The target is the bacterial CRISPR-associated endoribonuclease Cas2.

Target sequence: MRGKPLRYVICYDIPDDKRRIKVARCLDGYGDRVQFSVFEALIDNTLMERLAGELEELIDEAEDSVRIYPMCSSCAAKVRKLGVMQPGPEVGEEIVFIV

Starting antibody Fv, numbered sequentially along each chain: VH: EVQLVQSGAEVKKPGESLKISCKGSGYTFTLSLIAWVRQMPGKGLEWMGMIDALDSDTRYSPSFQGQVTISADKSITTAYLQWSSLKASDTAMYYCARVRPSKSSQYDYWGQGTLVTVSS VL: DIVMTQTPLSSPVTLGQPASISCRSSQSLVDKYGRNLLSWLQQRPGQPPRLLIYKASTRASGVPDRFSGSGAGTDFTLKISRVEAEDVGVYYCMQVLQYPHTFGGGTKVEIK

Co-folded model of the target and the binder:
């Protein structure tokens, strides 16, 4: 991998409302929300390491968990999508109205 | 990298107002908290209060409640400490510090300090 | 408010020898996950404070391993295994369990 972007799936479980909003805002700078607590980001390794470091500064090690799954391009092309694809706001997050 | 840069030294007279600043850079300002800490000449550290830059939720030490105002302007990534009427007893060094939102509350970066001198 | 008491007030030490600083809180600093929410700060002469230790025993990034924290509940200790000239300064403990966060009175470490 020579700086080639991968699609990353970032999932989190964060009980605290303010920390959860902060993590979501951090992730908004790198990718797109695809479910309540799931983001996808198409970024290279340099940006992924920067993101991981920023997330580490935001979470509580005793309460929070974050998982980052890399996908190769061929695997990303095979993703199956079922049901509605547009997430609603997570409990405790700012509500964004689509106008 | 992460830096907190405070406004310069101030020399004031009793009764004057003052607003000192703490500008954060090298990180996303709204994702951390800012604490203010006083150190009187030759004395230890005193916690004054803290603001969450996300929503401006503010906590004060009872010793400083009603004596100062803590605020932030996220558009310029700056936190403020403000007096409406300074007293000679406000003569001190004032530090700002970044606080991580973890409940372990790491005060991981500190400003250089702002010396405030209040004398007639 | 949680009262933090540090001893000694001053700790003169010979270069290369250990130093030990005590901090006692007026109530337990243990949170519901069993973490001891006690931090140690270093303030070198003429400088702002610097975070050394958090959660009683976890070293902050860039802090040398000669600094170690221990203790639990109400009694905590900061140790410097071999004091260097750059370690001169005042050391503060601080509880972050509840608001207001509160500091100990400080311990001055100096070379004799």

All structures here are computed models, and all binding outcomes are predictions rather than measurements.

Q: Light R35, in CDR-L1, forms a salt bridge with target D60 and rests against target A62. If we introduce R35S, should we expect the binder to improve?

A: No, expect a steep decline. The candidate cannot be placed reliably on the target. Serine probably lacks both the reach and the charge to hold this acidic loop.

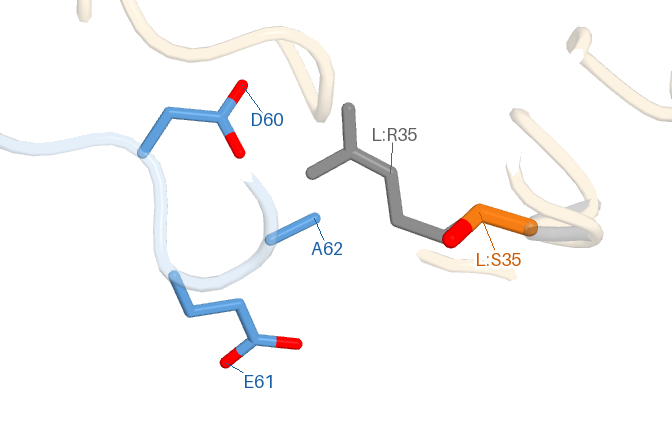
Light R35S laid onto the earlier pose near target D60, E61 and A62, with the old side chain gray, the new one orange and target residues blue. The close-ups each come from a single predicted structure, whose polar contacts are dashed; the text goes by what most predictions agree on, which may be fewer bonds.

Q: Heavy L54, in CDR-H2, lies against target I21, K22 and R25. Would L54I beat the current lead, still the starting design?

A: Probably not; they are predicted to be about even. Isoleucine meets the same helical residues, although light K55 loses its packing against target E61. Either aliphatic shape seems to serve.

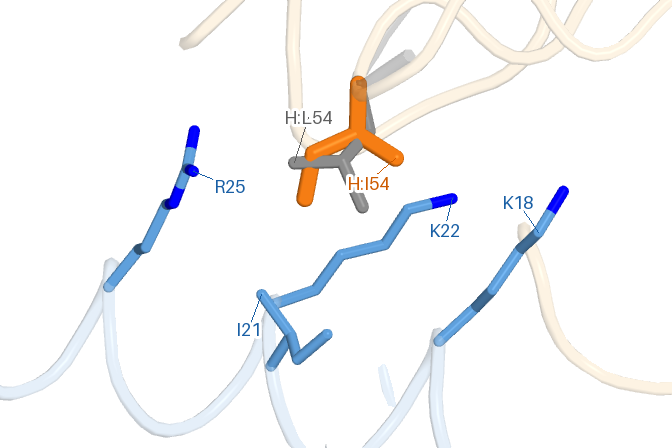
Heavy L54I beside target K18, I21, K22 and R25.

Q: Heavy L33, in CDR-H1, only grazes target K22. Does L33Q favor or disfavor binding?

A: It strongly disfavors predicted binding, and no dependable pose emerges. So slight a contact hardly explains this; perhaps leucine supports the surrounding binder loops in a way polar glutamine cannot.

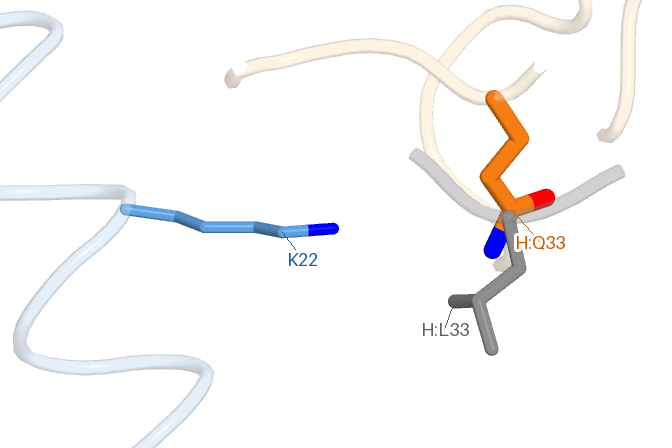
Heavy L33Q beside target K22.

Q: Heavy P101, in CDR-H3, nestles against target R19, K22 and L58. Is P101Q an improvement or a regression?

A: A predicted regression. Glutamine keeps target R19 and K22, even hydrogen bonding to the latter, but loses L58, while heavy L54 loses target I21. The new bond apparently cannot repay the lost nonpolar contact.

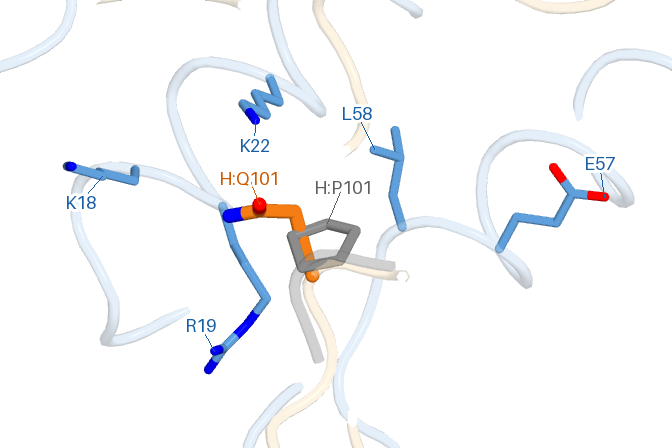
Heavy P101Q among target K18, R19, K22, E57 and L58.

Q: Heavy R100, in CDR-H3, leans on target E57. Claim: the R100Y candidate and the current lead bind about equally. True or false?

A: False; the candidate is predicted to bind worse. Tyrosine merely brushes target L58, and the binder shifts. Hydrogen bonds appear elsewhere, but heavy L31 loses target L58 and heavy L54 loses target R25. A flexible, positive side chain probably suits this acidic spot better.

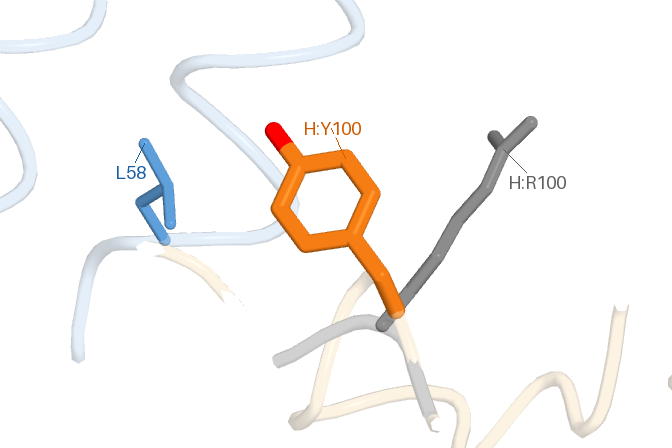
Heavy R100Y near target L58, with the old binder laid onto the new pose.

Q: Return to heavy P101 and its contacts with target R19, K22 and L58. Is binding lost with P101A?

A: Yes, predicted binding declines sharply. Alanine only skims target K22 and E57, and packing against target I21 and E63 is lost elsewhere. Proline's ring likely both fills space and stiffens the loop.

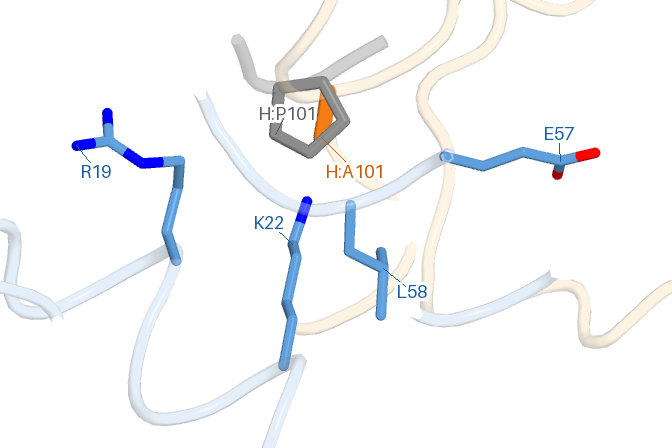
Heavy P101A among target R19, K22, E57 and L58.

Q: Heavy L31, in CDR-H1, sits against target K22, C26 and L58. If we introduce L31W, should we expect improvement?

A: No, expect a decline. Tryptophan contacts target C26, E54 and L58, with a backbone hydrogen bond to K22. However, heavy R98 loses its salt bridge to target E57, and heavy L54 loses target I21. The bulky ring may crowd other contacts out of place.

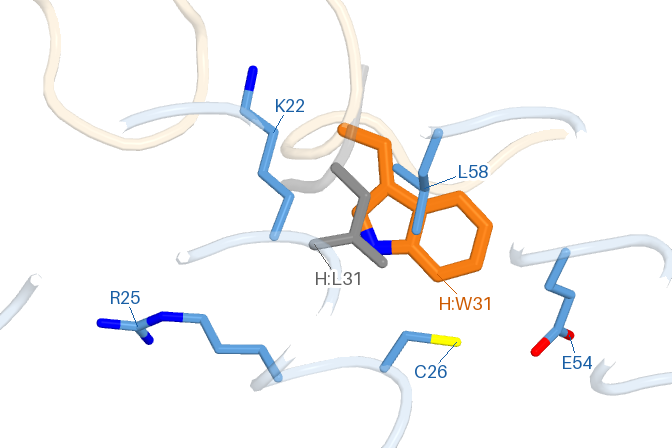
Heavy L31W among target K22, R25, C26, E54 and L58.

Q: Light K55, in CDR-L2, lies along target E61 and forms a salt bridge with it. If built, would K55R beat the current lead?

A: Probably not; it is predicted to fall far short, with no trustworthy placement on the target. Since the charge is unchanged, arginine's larger, flatter tip may be the difficulty.

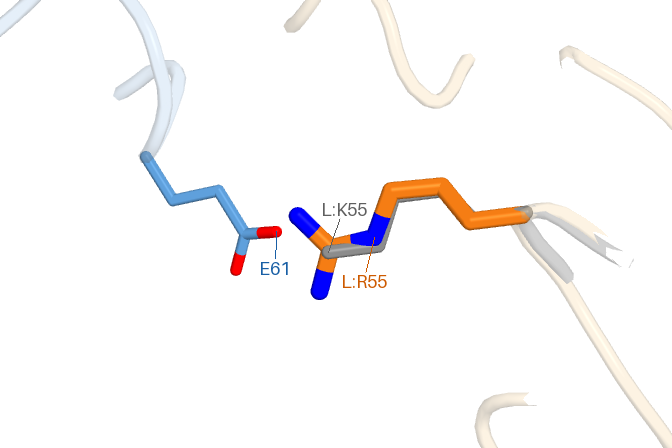
Light K55R laid onto the earlier pose beside target E61.

Q: Heavy S102, in CDR-H3, touches target D60 and hydrogen bonds to it. Does S102V favor or disfavor binding?

A: It heavily disfavors binding in the model, leaving the pose uncertain. Valine has no hydroxyl and would put a branched, nonpolar group beside a carboxylate, which plausibly explains the loss.

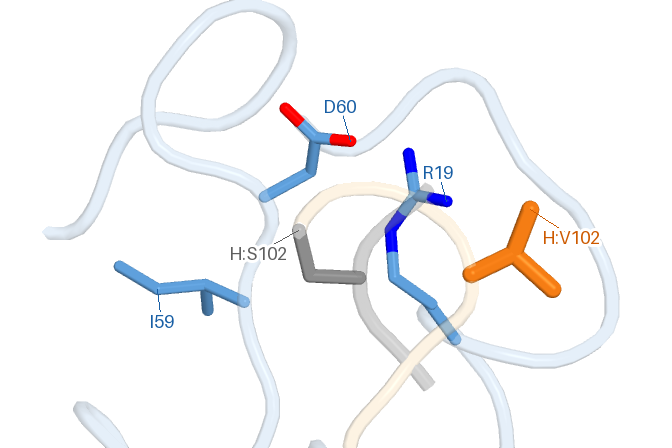
Heavy S102V laid onto the earlier pose near target R19, I59 and D60.

Q: Heavy T30, in CDR-H1, makes only glancing contact with target K22. Is T30E an improvement or a regression?

A: A predicted improvement, and this candidate becomes the current lead. Glutamate just brushes target K22 and R25. Both are positive, so electrostatic attraction may help even without close contact.

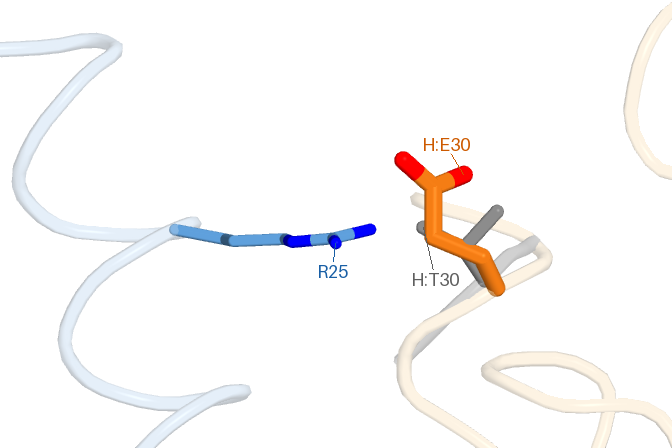
Heavy T30E beside target R25.

Q: Heavy Q106, in CDR-H3, has no consistent contact with the target. Claim: the Q106I candidate and the current lead bind about equally. True or false?

A: False; the candidate is predicted to bind better, so the current lead now carries heavy T30E+Q106I. Isoleucine makes no lasting contact either, so the contacts do not explain the gain. An effect on loop shape is possible.

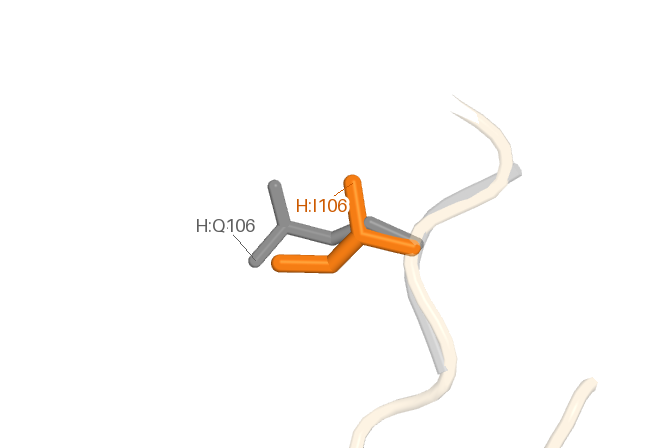
Heavy Q106I, with no target residue close enough to draw.

Q: Heavy D52, in CDR-H2, forms salt bridges with target K18 and K22. Is binding lost with D52I?

A: Yes, predicted binding falls greatly, and the model finds no convincing pose. Isoleucine cannot pair with either lysine, so the swap probably removes an electrostatic anchor.

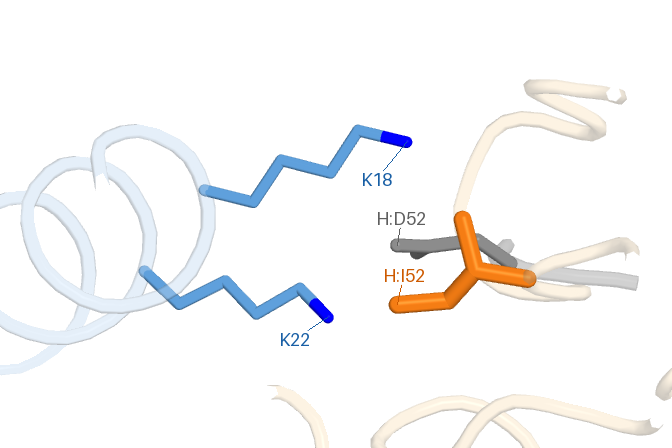
Heavy D52I beside target K18 and K22.

Q: Light Y99, in CDR-L3, does not steadily engage the target. If we introduce Y99F, should we expect improvement?

A: No, expect no meaningful change, and the swap is not kept. Phenylalanine likewise finds no regular partner on the target, suggesting that the hydroxyl matters little.

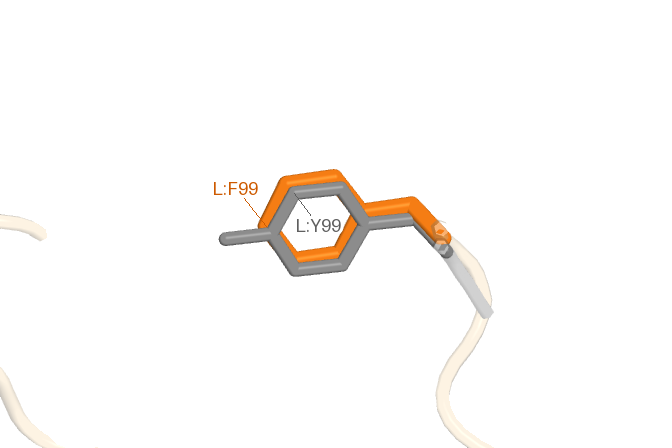
Light Y99F, with no target residue close enough to draw.

Q: Heavy D57, in CDR-H2, makes a salt bridge with target K18. If built, would D57E beat the current lead?

A: Probably not; they are predicted to be about level, so aspartate stays. Glutamate keeps the same bridge, suggesting that this position tolerates extra length when the charge remains.

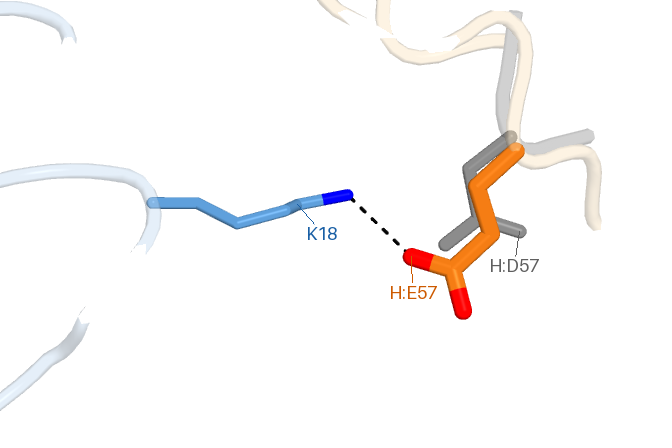
Heavy D57E beside target K18.

Q: Nearby in CDR-H2, heavy D55 also forms a salt bridge with target K18. Does D55Q favor or disfavor binding?

A: It strongly disfavors predicted binding. Glutamine still touches target K18 and hydrogen bonds to its backbone, but the charge pairing is gone. Heavy D52 also loses its bridge to that lysine, and heavy P101 loses target R19. The acidic cluster seems to work as a unit.

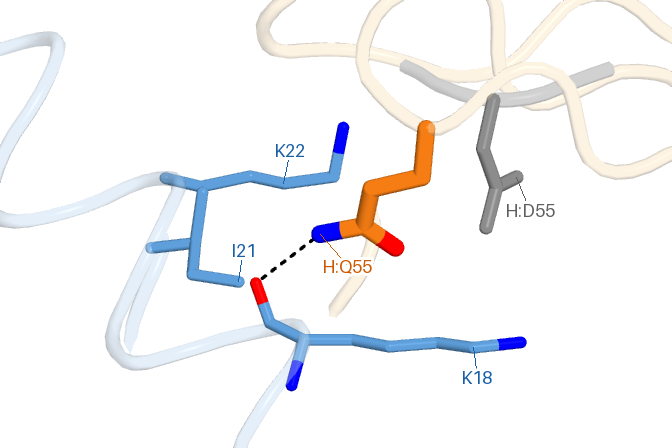
Heavy D55Q beside target K18, I21 and K22.

Q: Heavy P101 still meets target R19, K22 and L58. With heavy T30E+Q106I in place, is P101Q an improvement or a regression?

A: A large predicted regression. The binder shifts, and glutamine lies against target E57 instead. Heavy S102 and K103 gain hydrogen bonds to the target backbone, but heavy R98 and R100 lose target E57, and heavy L31 loses target L58. Again, proline appears to keep the interface aligned.

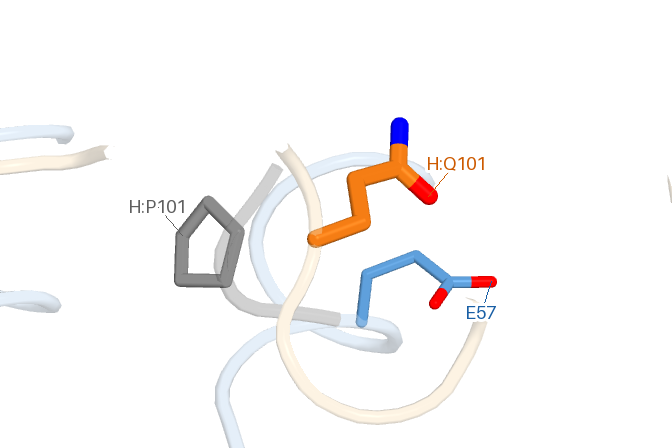
Heavy P101Q near target E57, with the old binder laid onto the new pose.

Q: Heavy S32, in CDR-H1, has no stable contact with the target. Claim: the S32F candidate and the current lead bind about equally. True or false?

A: False; the candidate is predicted to bind better and becomes the current lead. Phenylalanine settles against target E57 and L58, probably covering surface that serine cannot reach, and no other contact is lost.

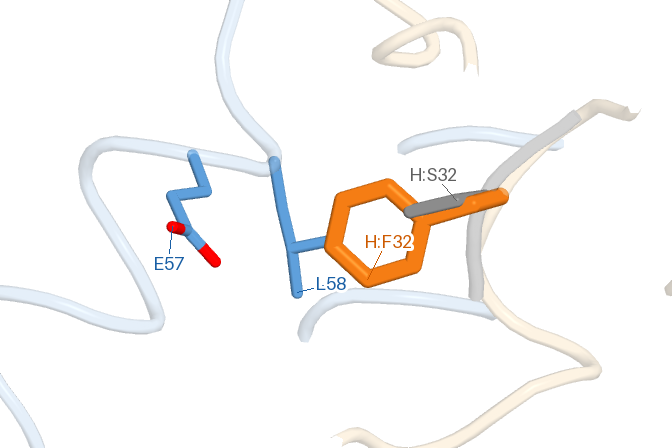
Heavy S32F beside target E57 and L58.

The best design overall carries heavy T30E+S32F+Q106I. It is predicted to bind far better than the start, with a confidently modeled interface.

Final sequence: VH: EVQLVQSGAEVKKPGESLKISCKGSGYTFELFLIAWVRQMPGKGLEWMGMIDALDSDTRYSPSFQGQVTISADKSITTAYLQWSSLKASDTAMYYCARVRPSKSSIYDYWGQGTLVTVSS VL: DIVMTQTPLSSPVTLGQPASISCRSSQSLVDKYGRNLLSWLQQRPGQPPRLLIYKASTRASGVPDRFSGSGAGTDFTLKISRVEAEDVGVYYCMQVLQYPHTFGGGTKVEIK

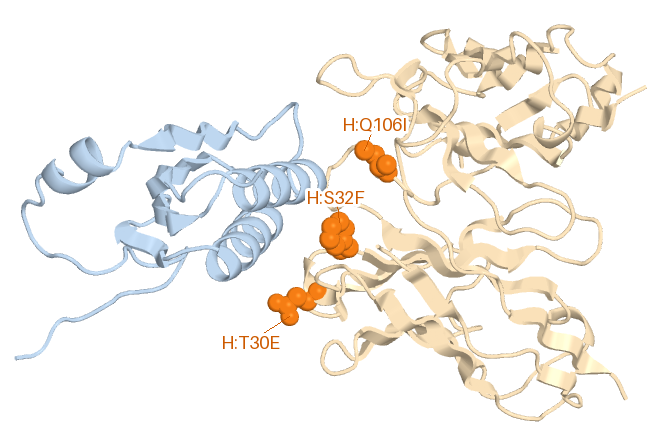
The whole final complex, with the target pale blue, the binder pale orange and the side chains of heavy T30E+S32F+Q106I as orange spheres.

So what does Cas2 want from a binder? Along its basic helix, the predictions favor acidic side chains. Heavy D52, D55 and D57 surround target K18, heavy D52 also pairs with target K22, and in the final model heavy E30 forms a salt bridge with target R25.

Opposite the target's acidic stretch, they favor positive charges and hydrogen bond donors. Heavy R98 and R100 meet target E57, heavy S102 and light R35 hold target D60, light R35 and K55 pair with target E61, and heavy K103 and light Y33 engage target E63.

Between these regions, they favor well-fitted nonpolar groups: heavy L31, F32 and P101 around target L58, and leucine or isoleucine at heavy position 54 against target I21. Heavy L33 and I106 both fare better than glutamine despite little or no target contact.

The predictions argue against neutralizing heavy D52, D55, R100 or light R35, replacing heavy P101, or putting valine at heavy S102. Extra bulk needs care too: it is favored at heavy position 32, but tryptophan at heavy 31 and even the charge-preserving arginine at light 55 are expected to weaken binding.